Antibody Fv mutants against a Haloprofundus ArsR family regulator

The site on this target, an ArsR family transcriptional regulator from Haloprofundus, posed a problem of mixed chemistry. Acidic side chains and arginines lay across helices and strands around a largely nonpolar loop, so an antibody had to accommodate both signs of charge as well as exposed hydrocarbon.

Target sequence: MNGPTATNSPEATELDADEWNELFDALAVDRRRTVLLELVERGAPLSVDALAEAVFERHGPGADAPHAESTAGIECLRIELYHVDLPKLAAADLVAFDEETQRASATERTAASAELLDGLR

Starting Fv: VH: EVQLVESGGVVVQPGGSLRLSCAASGFTFSSYLMSWVRQAPGKGLEWVSLISDTSSFIYYADSVKGRFTISRDNSKNSLYLQMSSLRAEDTALYYCASVKDSGVGGSGQYMDVWGKGTTVTVSS VL: DIQMTQSPSSLSASVGDRVTITCQASQVIRKRLNWYQQKPGKAPKLLIYDASKLHTGVPSRFSGSGSGTDFTFTISSLQPEDIATYYCQQGYVNPFTFGPGTKVDIK

Co-folded model of the target and the binder:
């Protein structure tokens, strides 16, 4: 349930079509949903390195993982997070991303959106 | 040698203002998050505030929100805490501390280097 | 906020004794728990981070374990210089709350 009718709240209750398309594109990838949930859970800025480790932890070191070795897999995730995933999440106003320090935090809009967070789980 | 040295603690009246400073040396200050932690006389440790390496992210304990402002100047290797609307319960020894991500295994944050503390007394 | 508790609040032990302190979080914090030592009149010093990882330069008689909500800190053989108050702190969810401390004395 998005916040009830408060016009000044950072809630997702009145997205236009373009905003819905950006939200859908940003959340189409499981990796991006994992990043967002981790940032909301922690309530603190996390480095790209910490986020890459969190994503890798979800995959586990299974035999069928595309990046079986943890060091190599984490390095590939760092590159993807920095260049693609965090920019896409930032464009959708789901995260604040400081590219210089390679840190991200969930936006207030995201942290307050119960319907969005329920959908990600 | 890695050091953090706080200064600026004095006796001040309720409602007053005070600015604490923390000078860092022996490490790359701009690479670390920084925090203030306080300890009331005879009591335990209380986290007060956190600032990220470029000041892009700033956090406060509810007890000080709206009254305290954390800032840093990376060119001077210095951390600051501007305190206003001081209350008797703000009386404490104030420490600055560097904060690191643990980096491996789903990292947490921890306070690595601590200063010696500077005492703030809020008293009539 | 995640509340942290410690047990016992104080203890006395002889030199050479094994000392155990427990810490409990009000919510799951995985392994993101830190232990600090504060000797009388001194600043806190980090001993253990991420529940079990020994910080650089910390003697091996100090150890930690646990995950989730229940954590243990152990001094395998208490030394006179270990007289201090020991604090746990969760480093998982802002605000990064401290436990109330456990005072360790020598008999």
């Amino acid at each position: 349930m998005n916040g009830p009718t408060a016009t000044n709240s950072p809630e997702a209750t009145e997205l236009d079509a373009d905003e819905w398309n950006e939200l859908f594109d940003a959340l189409a990838v499981d990796r991006r949903r994992t990043v967002l949930l981790e940032l909301v859970e922690r309530g603190a800025p996390l480095s790209v390195d910490a986020l890459a480790e969190a994503v890798f932890e979800r995959h586990g070191p299974g035999a069928d993982a595309p990046h079986a070795e943890s060091t190599a897999g984490i390095e590939c995730l760092r590159i993807e997070l920095y260049h693609v995933d965090l920019p896409k999440l930032a464009a959708a106003d789901l995260v604040a991303f400081d590219e210089e320090t390679q840190r991200a935090s969930a936006t207030e809009r995201t942290a307050a959106s119960a319907e969005l967070l329920d959908g990600l789980r | 040698e890695v050091q953090l040295v706080e200064s600026g603690g004095v006796v001040v009246q309720p409602g007053g203002s005070l600015r604490l400073s923390c000078a860092a040396s022996g490490f790359t200050f701009s690479s670390y998050l920084m925090s203030w932690v306080r300890q009331a006389p005879g009591k335990g440790l209380e986290w007060v505030s956190l600032i990220s390496d470029t000041s892009s992210f700033i956090y406060y304990a509810d007890s000080v929100k709206g009254r305290f402002t954390i800032s840093r100047d990376n060119s001077k290797n210095s951390l600051y805490l501007q305190m206003s609307s001081l209350r008797a319960e703000d009386t404490a020894l104030y420490y600055c501390a560097s904060v690191k991500d643990s980096g491996v295994g789903g990292s947490g944050q921890y306070m690595d280097v601590w200063g010696k503390g500077t005492t703030v007394t809020v008293s009539s | 906020d995640i509340q942290m508790t410690q047990s016992p609040s104080s203890l006395s032990a002889s030199v050479g004794d094994r000392v155990t302190i427990t810490c409990q979080a009000s919510q799951v914090i995985r392994k993101r728990l830190n232990w600090y030592q504060q000797k009388p009149g001194k600043a806190p010093k980090l001993l253990i981070y991420d529940a079990s990882k020994l910080h650089t330069g910390v003697p091996s008689r100090f150890s930690g374990s646990g995950s989730g909500t229940d954590f243990t800190f152990t001094i395998s053989s208490l030394q006179p210089e270990d007289i201090a108050t020991y604090y746990c702190q969760q480093g998982y969810v802002n605000p990064f709350t401290f436990g109330p401390g456990t005072k360790v004395d020598i008999k």

All structures and binding changes here were computed, not measured, by a model that evaluated predicted interfaces. Numbering runs sequentially along each chain. Antibody residues carry VH or VL, and unprefixed residues belong to the target. Each mutant was ranked against the reference, meaning the best design up to that point, initially the starting Fv.

1. VH L33N replaced a CDR-H1 leucine that rested against target R103. The mutation was a large predicted loss for binding and was not kept. The mutant could not be placed reliably on the target, so its contacts offered no explanation. A short polar amide may have been a poor substitute for hydrocarbon beside the arginine.

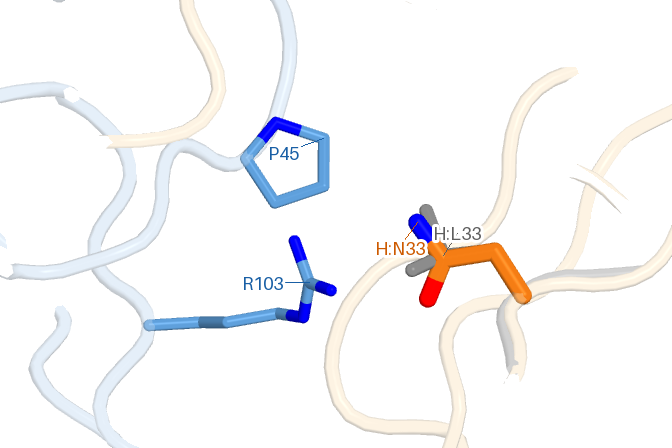
VH L33N, overlaid on the earlier design's pose, with the old side chain in gray, the new one in orange, and target P45 and R103 in blue. Dashes in these pictures mark polar contacts in a single prediction; the text goes by what most predictions agree on, which may be fewer bonds.

2. VH G103N added a side chain to a CDR-H3 glycine that only grazed E53. The mutant's modelled grip neither tightened nor loosened appreciably, and the reference stood. The asparagine brushed S47, D49 and E53, while VH T54 lost its packing against T101. Such glancing contacts probably offered too little to matter.

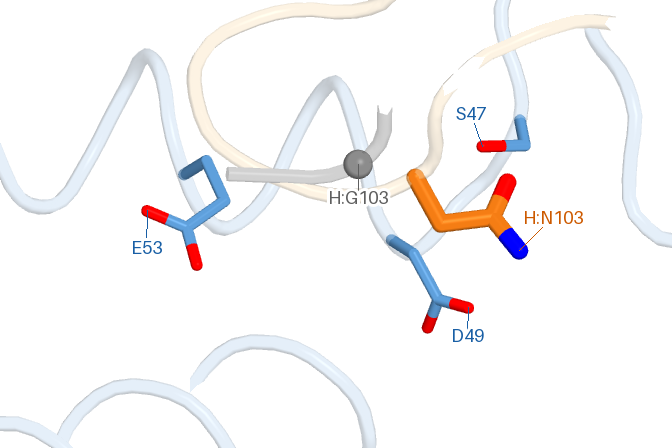
VH G103N with target S47, D49 and E53.

3. VH D53E lengthened a CDR-H2 aspartate that lay against T101 and formed a salt bridge with R103. Its computed effect on binding was strongly favorable, and the mutant became the reference. Glutamate kept both interactions and also packed against R103. Elsewhere, VH L50 came to rest on P45, and VH T54 lost its packing against T101. The extra methylene probably let the acid pair with the arginine more comfortably while covering more of it.

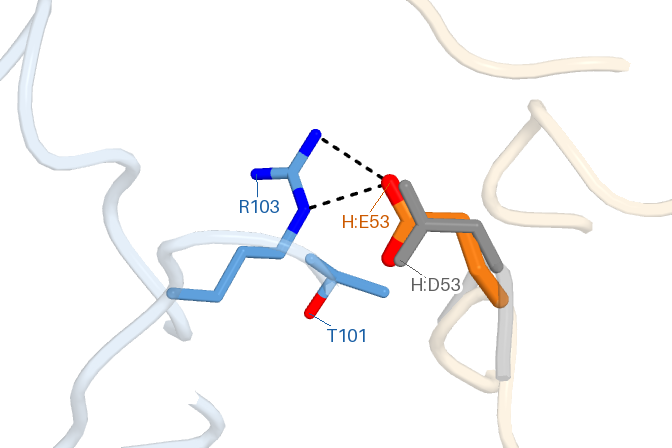
VH D53E with target T101 and R103.

4. VH D101S removed the CDR-H3 carboxylate that formed another salt bridge with R103. Binding dropped, according to the model, and the aspartate was retained. Serine made only marginal contact with R103. It apparently gave up the charge pairing and was too small to supply anything in exchange.

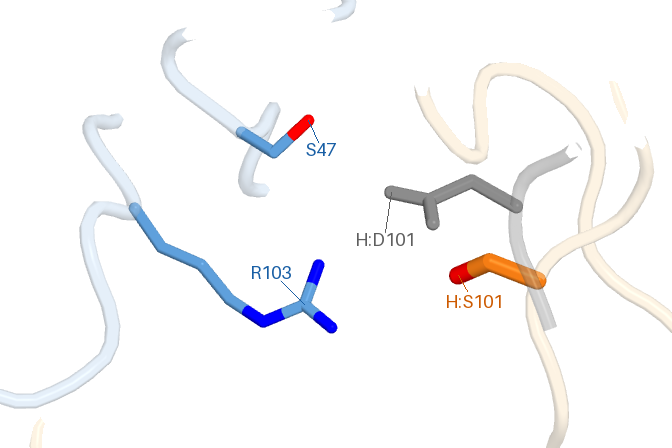
VH D101S with target S47 and R103.

5. VL R32M replaced a CDR-L1 arginine that had no consistent target contact in the reference, although in the starting Fv it had sat near the like charge of R42. The mutation was favorable for predicted binding and was carried forward. Methionine packed against R42. VL R30 gained a salt bridge with E38 but also came close to R42, and VL V93 lost its packing there. A neutral, flexible side chain could plausibly lie along the target arginine without repulsion, though the neighboring shifts may also have contributed.

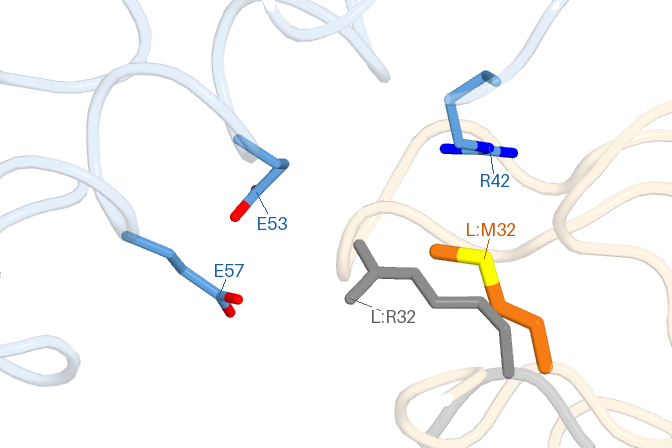
VL R32M with target R42, E53 and E57.

6. VH L33N was made again, now alongside VH D53E and VL R32M, where the leucine still leaned on R103. On this prediction, the mutation would make binding weaker, and it was set aside. This time the asparagine was modelled with a hydrogen bond to R103. That bond probably failed to repay the lost nonpolar packing and the cost of stripping water from an amide.

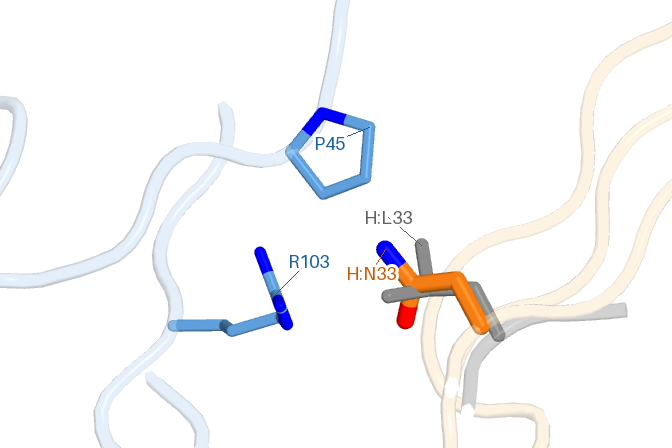
VH L33N with target P45 and R103.

7. VH L50V shortened the CDR-H2 leucine that sat against P45. It was a loss for computed binding, so leucine stayed. Valine had no persistent contact with the target and was presumably too short to reach the proline ring. A new salt bridge from VL R30 to E41 and renewed packing of VL V93 against R42 apparently did not compensate.

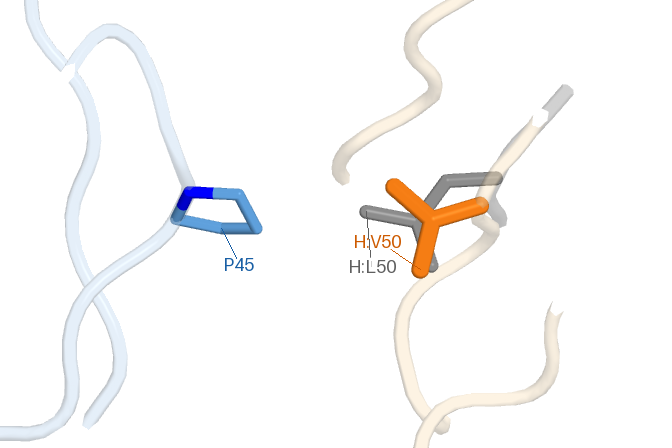
VH L50V with target P45.

8. VH Q109F put an aromatic ring in place of a CDR-H3 glutamine that hydrogen-bonded to the backbone of P45. The mutant's predicted grip on the target tightened, and it became the reference. Phenylalanine lay across A44, P45 and L46. Burying this nonpolar stretch of loop was likely worth more than a hydrogen bond that water could also provide.

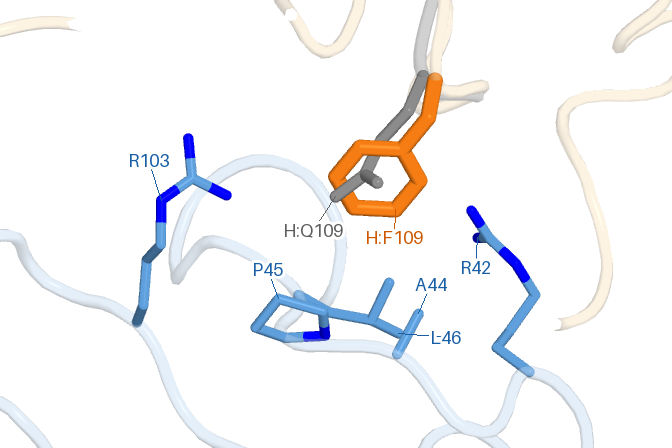
VH Q109F with target R42, A44, P45, L46 and R103.

9. VH S107G removed a CDR-H3 side chain that hydrogen-bonded to R42 and touched A50, from a residue that also made a backbone hydrogen bond to R42. The computed effect on binding was essentially null, and the reference was unchanged. Glycine kept only the backbone bond, which suggested that the serine side chain added little net benefit.

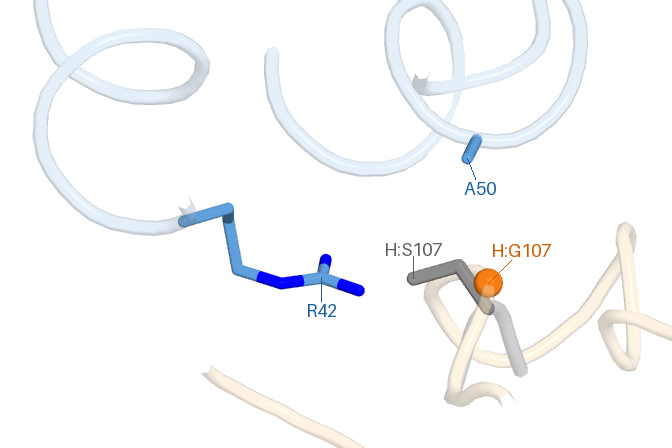
VH S107G with target R42 and A50.

10. VH D101H exchanged the CDR-H3 aspartate paired with R103 for histidine. Binding held about steady in the model, and the mutation was not adopted. Histidine lost the salt bridge but packed against L46, S47 and A50 and hydrogen-bonded to the S47 backbone. VH S107 also lost its side-chain bond to R42. Unlike serine at this position, the ring seemed large enough to offset the missing charge pair with other contacts.

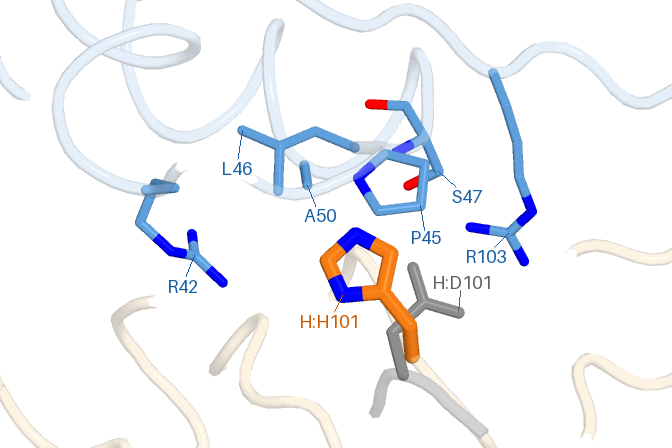
VH D101H with target R42, P45, L46, S47, A50 and R103.

11. VH L33M substituted an unbranched nonpolar side chain for the CDR-H1 leucine lying against R103. It was roughly neutral for predicted binding, and leucine was kept. Methionine packed against the same arginine, while VH S107 lost its side-chain bond to R42. Taken with both asparagine mutants, this suggested that nonpolar bulk mattered more here than exact shape.

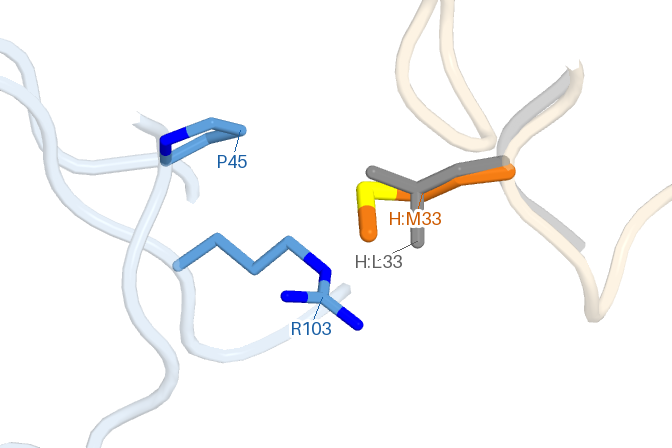
VH L33M with target P45 and R103.

12. VL Y92R replaced a CDR-L3 tyrosine that lay against E41 and R42, with a hydrogen bond to the former and a backbone hydrogen bond to the latter. By this prediction, binding would be little different, so the reference remained. Arginine formed a salt bridge with E41 and preserved the packing and backbone bond at R42. The new charge pair probably just balanced the ring's lost interactions with E41.

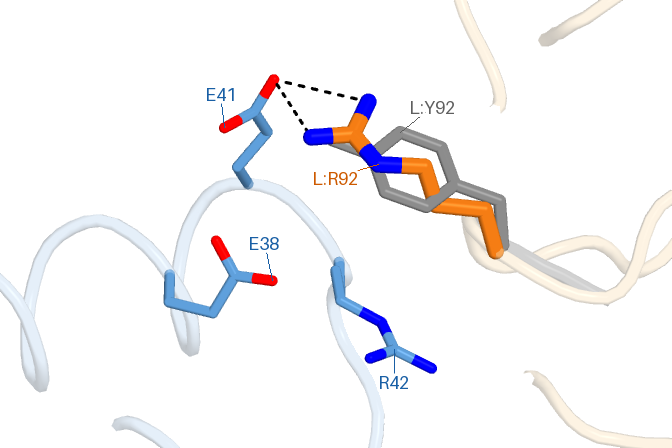
VL Y92R with target E38, E41 and R42.

13. VL N94A trimmed a CDR-L3 asparagine that shared a main-chain hydrogen bond with R42 and also bonded to the G43 backbone. The mutation was close to binding-neutral in the model and was not kept. Alanine merely skimmed R42 and G43, but VL R30 gained a salt bridge with E41 and VL V93 settled against R42. Either these contacts compensated, or the original bonds had been worth little.

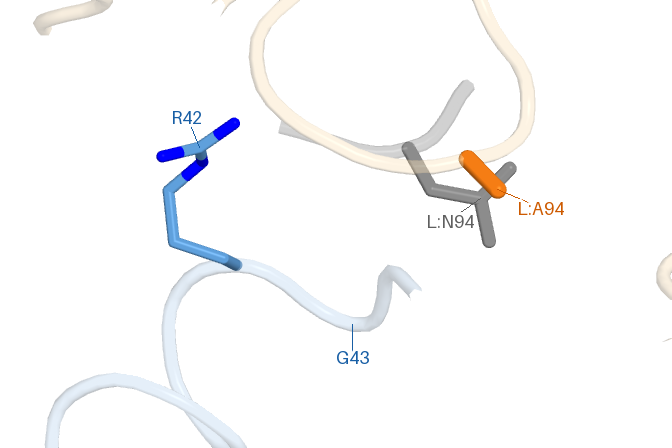
VL N94A with target R42 and G43.

14. VL V93D placed an acid at a CDR-L3 position where valine had only faint contact with E41 and R42. The modelled grip was about as tight as before, and the reference stood. Aspartate hydrogen-bonded to the G43 backbone, VL G91 gained a backbone bond to R42, and VL R30 paired with E41. Meanwhile, the main-chain bond of VL N94 moved from R42 to G43, and VH F109 lost its packing against L46. The interface seemed to have traded contacts without net benefit.

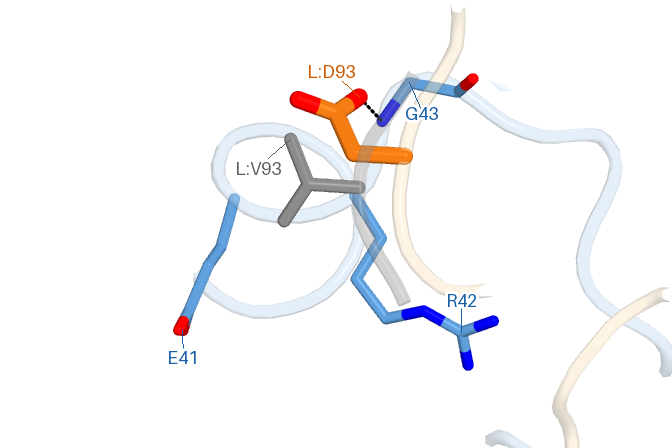
VL V93D with target E41, R42 and G43.

The best design of the series was mutant 8, carrying VH D53E/Q109F and VL R32M. It ranked far above the starting Fv in predicted binding, and its interface was modelled with confidence.

Final Fv: VH: EVQLVESGGVVVQPGGSLRLSCAASGFTFSSYLMSWVRQAPGKGLEWVSLISETSSFIYYADSVKGRFTISRDNSKNSLYLQMSSLRAEDTALYYCASVKDSGVGGSGFYMDVWGKGTTVTVSS VL: DIQMTQSPSSLSASVGDRVTITCQASQVIRKMLNWYQQKPGKAPKLLIYDASKLHTGVPSRFSGSGSGTDFTFTISSLQPEDIATYYCQQGYVNPFTFGPGTKVDIK

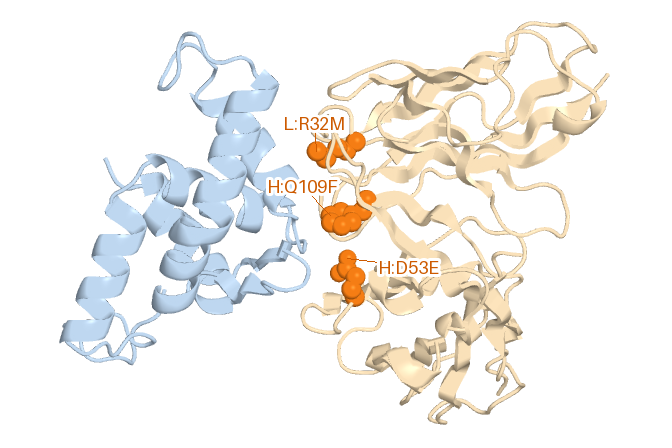
The final complex, with the target in pale blue, the Fv in pale orange, and the side chains that differ from the start as orange spheres.

Overall, the predictions favored a binder that enclosed R103, covered the loop around P45 and offered R42 a neutral surface. At R103, they preferred glutamate to the shorter aspartate at VH 53, and leucine or methionine to asparagine at VH 33. VH 101 could hold either an aspartate paired with R103 or a histidine reaching L46, S47 and A50. Around P45, they favored nonpolar side chains with enough reach, namely leucine at VH 50 and phenylalanine at VH 109. Beside R42, methionine at VL 32 ranked above arginine.

VH F57 spanned P45 and the target strands, VH Y59 covered A44 and P45, and VH T54 and VH S56 hydrogen-bonded to D98, but none was varied, so their importance was inferred from contacts alone. VH 103, VH 107 and VL 92 to 94 tolerated the mutations tried without a clear gain. The predictions argued against shortening the side chain that reached P45 from VH 50, exchanging nonpolar packing at R103 for a small amide, and giving up a salt bridge to R103 with nothing in its place.